Engineer: What surface does this nanobody cover on its target, the exopolysaccharide biosynthesis O-acetyltransferase from Bacteroidota?

Target: MRKLLWNFLSKIYPLFLRKRYRMNIGKNVIISYKARLDKSINPSGIYIGDNTWILANSLILAHDHLRSLKLDTHIGSNCLIGVDSIIMPGITIGNHVVVGAGAIVTKNIKSNCIVAGNPAKVIKEGVKLNDKGQLINEII

Starting nanobody: EVQLVESGGGLVQAGGSLRLFCAASGFTISGDPMAWLRQAPGKRREWVALIDPDGDAVYADSVKDRFTISRDNAKNTVSLQMNSLKPEDTAIYFCARLSEDEDDLWGQGTQVTVSS

Analyst: It covers the hydrophobic face of the N-terminal helical region, including target L4, L5, F8, I12 and F16, and a nearby loop bearing S32, Y33, K34 and K39. Numbering is sequential along each chain, with no antibody scheme. All structures and outcomes here are computed, so the effects are plausible but untested predictions.

Engineer: What does A57S+E100D, in the binder's CDR2 and CDR3, do?

Analyst: It is a predicted loss, with no reliable pose. Binder A57 only grazes target F16, but E100 hydrogen-bonds to target S32 and the Y33 backbone. Aspartate may be too short for that, though the two mutations are not separated.

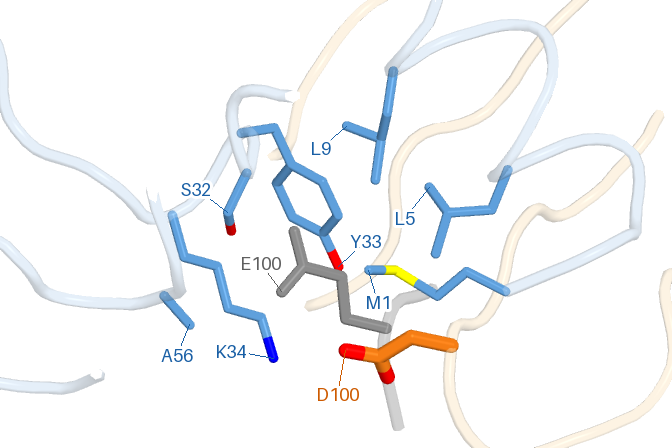
E100D near target S32, Y33 and K34, with the old side chain gray, the new one orange and target residues blue. Here and below, any dashes link polar atoms that lie close in one sampled model; some don't hold up in repeat predictions, and the text doesn't count them.

Engineer: And L50G+E100D?

Analyst: The predicted loss is large, and again the binder cannot be placed confidently. Besides shortening E100, this removes the CDR2 leucine resting on target F8, which may leave a hydrophobic gap.

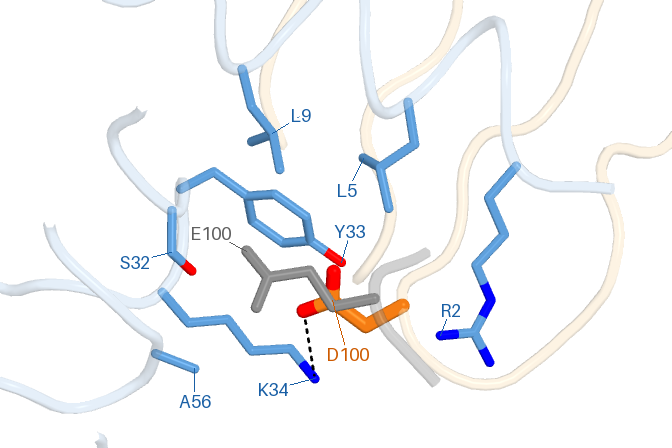
E100D with target L5, S32, Y33 and K34.

Engineer: What about two prolines, V58P+S99P?

Analyst: They are predicted to be very damaging. Binder V58 originally lies against target F16, while S99 has only marginal contacts. No dependable pose emerges, perhaps because proline restricts the backbone of either loop.

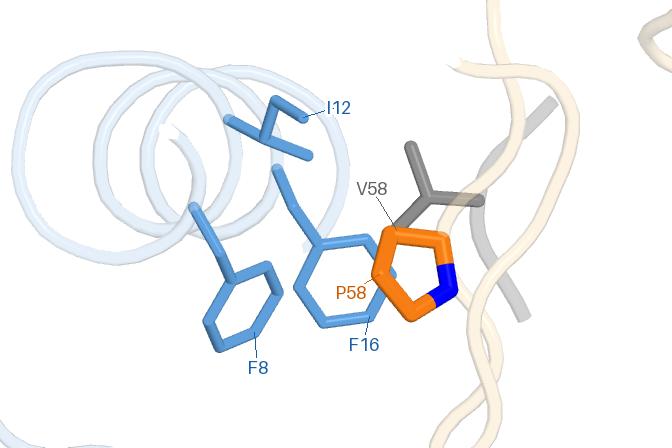
V58P with target F8, I12 and F16.

Engineer: How does S99W fare alone?

Analyst: It brings a large predicted loss and no trustworthy pose. The serine just brushes target R2, L5 and Y33, and a bulky tryptophan may not fit beside E100.

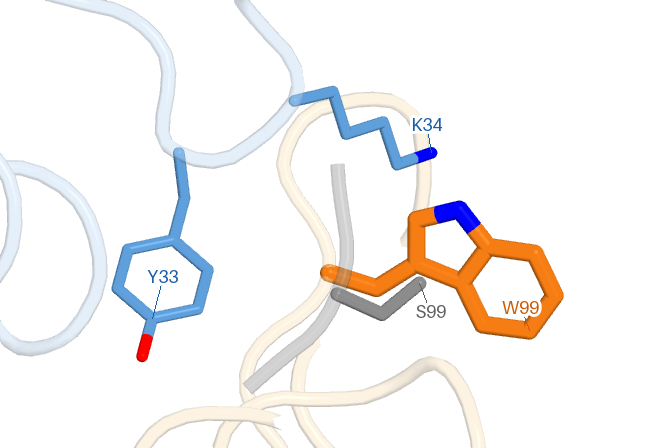
S99W with target Y33 and K34.

Engineer: What follows from E102G+D103L in CDR3?

Analyst: A large predicted loss, with the pose unresolved. In the starting design, the E102 backbone bonds to target R2, and D103 to the M1 backbone. Leucine cannot make that side-chain hydrogen bond, and glycine may loosen the loop.

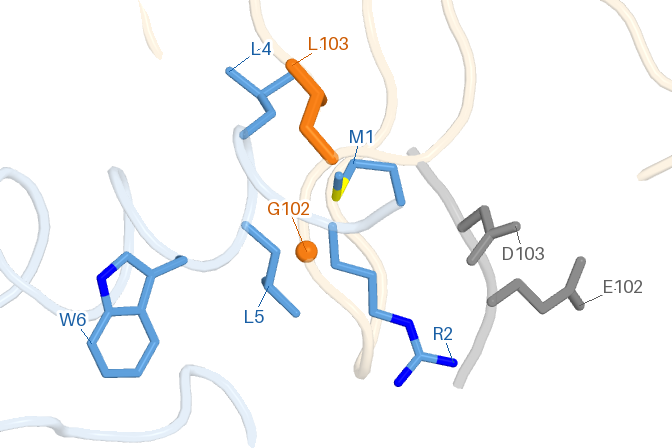
E102G+D103L, laid onto the earlier pose, with target M1 and R2.

Engineer: And D52M in CDR2?

Analyst: This is a large predicted gain and becomes the best design so far. Binder 52 trades a salt bridge with target K39 for contact with F8, Y13 and Y33, while binder D56 takes over the bridge. A flexible, nonpolar methionine probably suits those aromatic rings better than a charge.

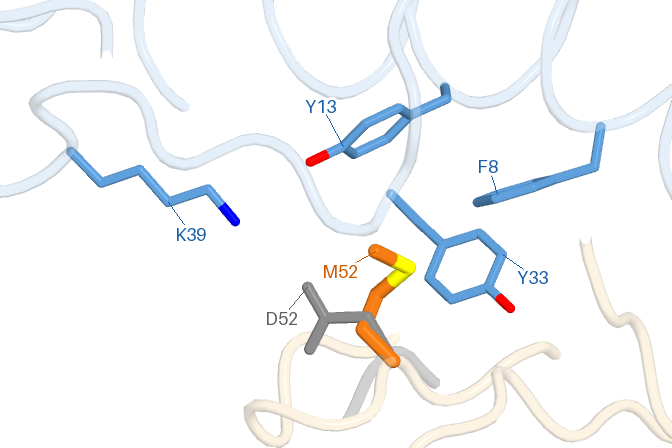
D52M with target F8, Y13, Y33 and K39.

Engineer: With M52 kept, what does P33F+V58I do?

Analyst: It is predicted to be very damaging. Binder I58 adds target I12 to its F16 contact, but F33 in CDR1 touches only Y33, as proline did. M52 leaves target F8 and D56 loses its K39 bridge, suggesting that the added bulk displaces CDR2.

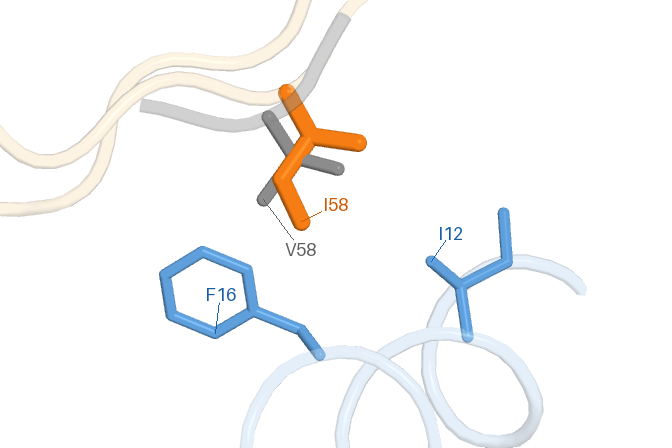
V58I with target I12 and F16.

Engineer: How about E100M+E102G?

Analyst: The pair gives a large predicted loss. Methionine keeps the backbone bonds at binder 100 but lacks glutamate's side-chain bonds to target S32 and Y33, a likely cause. Position 102 merely skims target R2 either way.

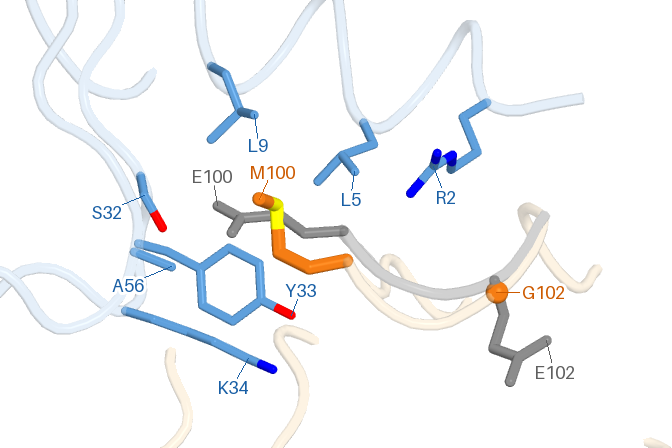
E100M+E102G with target R2, S32, Y33 and K34.

Engineer: And V58I+L98G?

Analyst: That is a predicted gain, so both carry forward. Binder I58 again reaches target I12, while G98 gives up leucine's packing against L4, L5 and F8. The pose shifts, bringing binder P33 and M52 onto target L9 and framework W47 onto F8. Removing bulk may allow this reseating, but neither mutation is isolated.

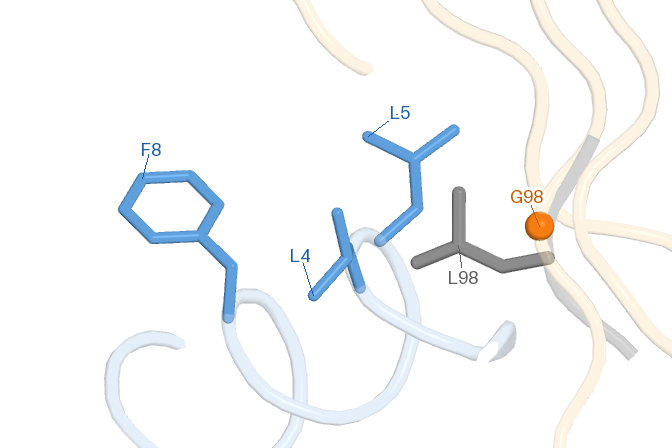
L98G with target L4, L5 and F8.

Engineer: What happens with P33A+A57V?

Analyst: The result is a predicted loss. Binder A33 keeps target Y33 but no longer reaches L9, and M52 loses Y33. V57, like alanine, hardly meets F16. Thinner packing may outweigh the new hydrogen bonds from CDR3 to target Y33.

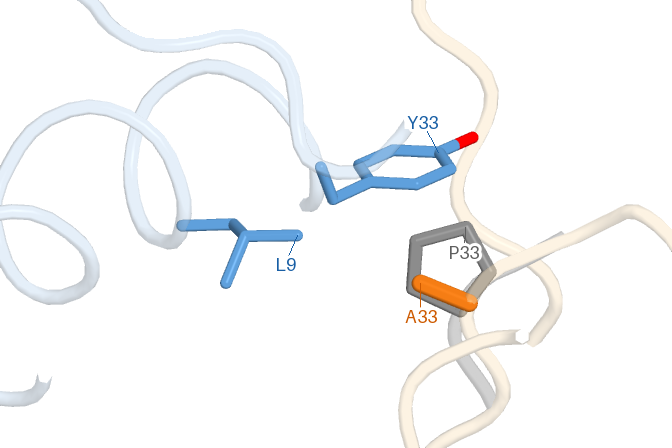
P33A with target L9 and Y33.

Engineer: What about I58V+E100M?

Analyst: Together they are predicted to be strongly damaging. Binder V58 lets go of target I12, and M100 loses the hydrogen bonds to S32 and K3, despite packing along the loop. Either could contribute.

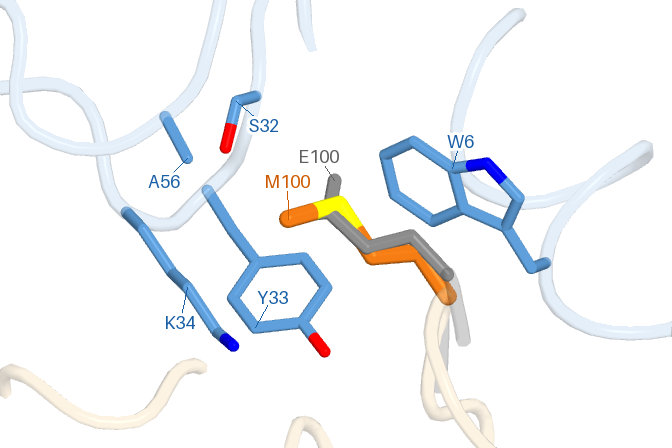
E100M with target W6, S32, Y33 and K34.

Engineer: And A35D+D104V?

Analyst: A large predicted loss follows. Binder A35 sits against target L5, whereas aspartate makes no lasting contact. D104 hydrogen-bonds to the backbone of target R2, L4 and L5, but valine touches only M1. Both changes seem to put the wrong polarity in place.

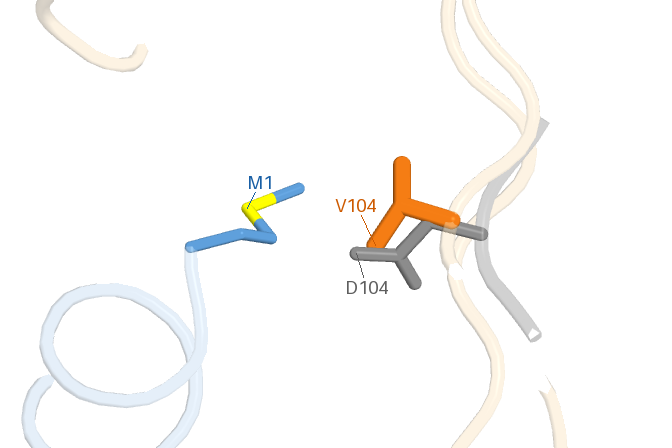
D104V with target M1, the old binder laid onto the new pose.

Engineer: What does I58L do?

Analyst: It is predicted to be tolerated, with no clear change, so I58 stays. Leucine covers target I12 and F16 as isoleucine does, suggesting that size and hydrophobicity matter more here than branching.

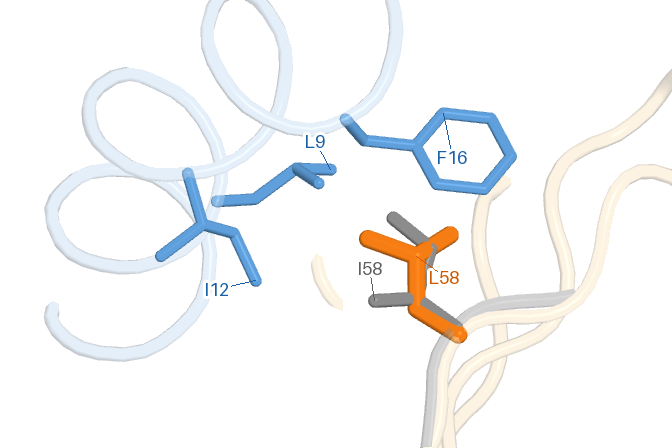
I58L with target L9, I12 and F16.

Engineer: How does M52F+E100L fare?

Analyst: It shows a large predicted loss. Binder F52 retains methionine's partners, target L9, Y13 and Y33, while L100 loses the hydrogen bonds to S32 and Y33. That points toward position 100, without clearing phenylalanine.

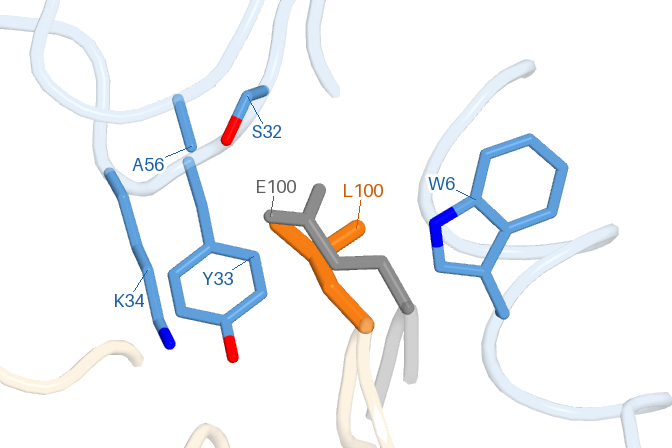
E100L with target W6, S32, Y33 and K34.

Engineer: And D104M by itself?

Analyst: This single mutation is predicted to be very damaging. Like valine, methionine contacts only target M1, and binder P33 and M52 slip off L9. Aspartate probably caps the target helix by accepting hydrogen bonds from the exposed backbone amides of L4 and L5, which neither replacement can match.

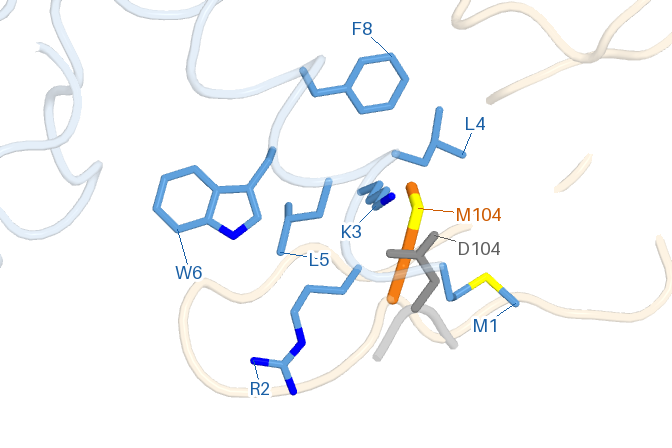
D104M with target residues M1 through W6 and F8.

Engineer: What about S30R+P33F in CDR1?

Analyst: The pair is predicted to be advantageous and joins the best design so far. Binder F33 adds target L5 and W6 to proline's L9 and Y33, while position 30 has no stable contact before or after. P33F was part of a loss with L98 present, so G98 may have made room for the ring. A contribution from R30 remains possible.

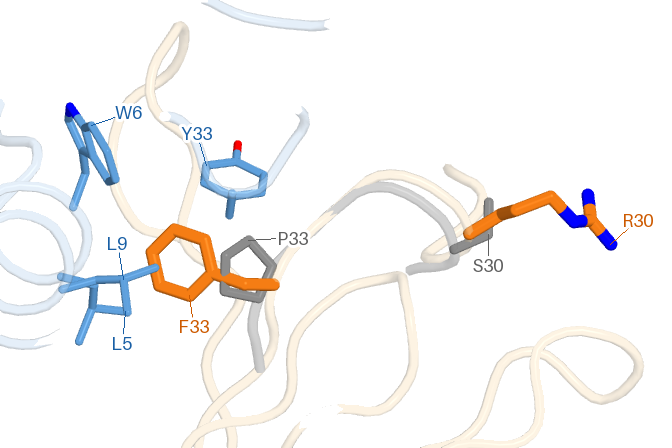
S30R+P33F with target L5, W6, L9 and Y33.

Engineer: What does D32G+S99K do?

Analyst: It produces a predicted loss. Both binder positions touch the target only lightly, near Y33, so their own contacts explain little. Binder E100 and D101 lose backbone bonds to target K3, hinting that CDR3 is disturbed.

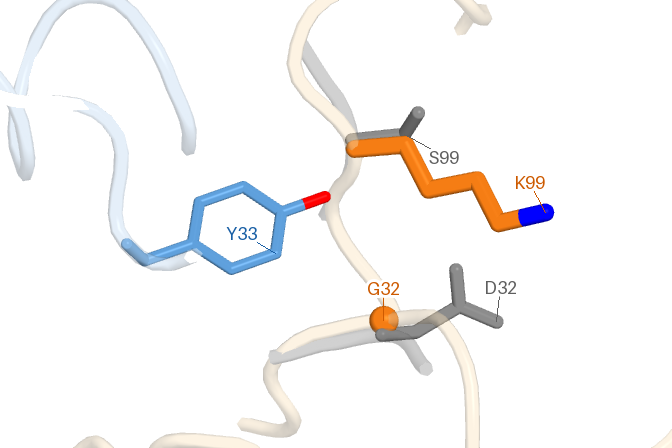
D32G+S99K with target Y33.

Engineer: And D56G+D103Y?

Analyst: This is predicted to be damaging. Binder Y103 rests on target R2 as aspartate did, but G56 forfeits the F16 contact, the Y21 hydrogen bond and the K39 salt bridge. That loss is the likelier cause, though not isolated.

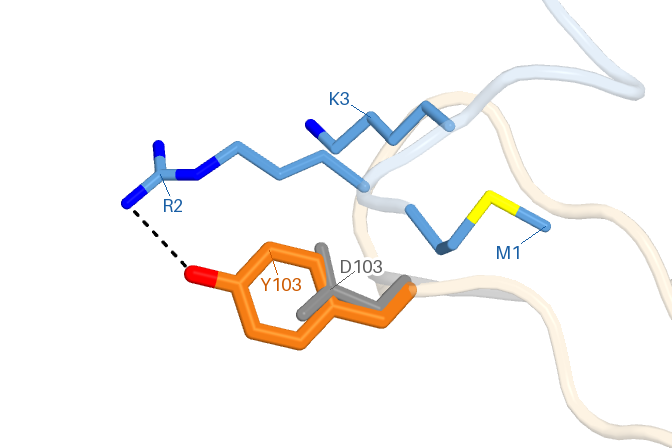
D103Y with target M1, R2 and K3.

Engineer: Which design comes out best overall?

Analyst: The one with S30R+P33F+D52M+V58I+L98G, a large predicted gain over the start, with a confidently modelled interface.

Final nanobody: EVQLVESGGGLVQAGGSLRLFCAASGFTIRGDFMAWLRQAPGKRREWVALIMPDGDAIYADSVKDRFTISRDNAKNTVSLQMNSLKPEDTAIYFCARGSEDEDDLWGQGTQVTVSS

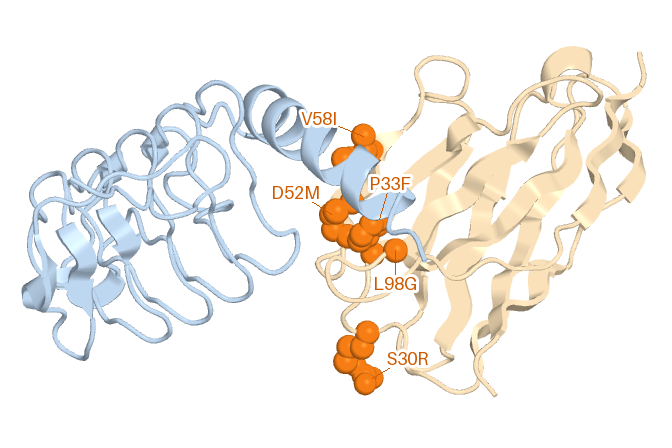
The final complex, with the target pale blue, the binder pale orange and side chains that differ from the start as orange spheres.

Engineer: So what does this target want from a binder?

Analyst: The predictions favor a hydrophobic center with polar anchors around it. In the center, binder M52 meets target L9 and Y13, isoleucine or leucine at 58 covers I12 and F16, and W47 and L50 lie against F8. F33 spans target L5, W6, L9 and Y33, apparently needing the space left by G98.

Around it, they favor acidic side chains: binder D104 at the start of the target helix, E100 bonding to S32, and D56 engaging Y21 and K39. The clearest things to avoid, each shown by a single mutation, are aspartate at 52, tryptophan at 99 and methionine at 104. Paired mutations also argue against shortening E100 or making it nonpolar, removing the side chain at 50 or 56, placing a charge at 35, and adding prolines at 58 and 99.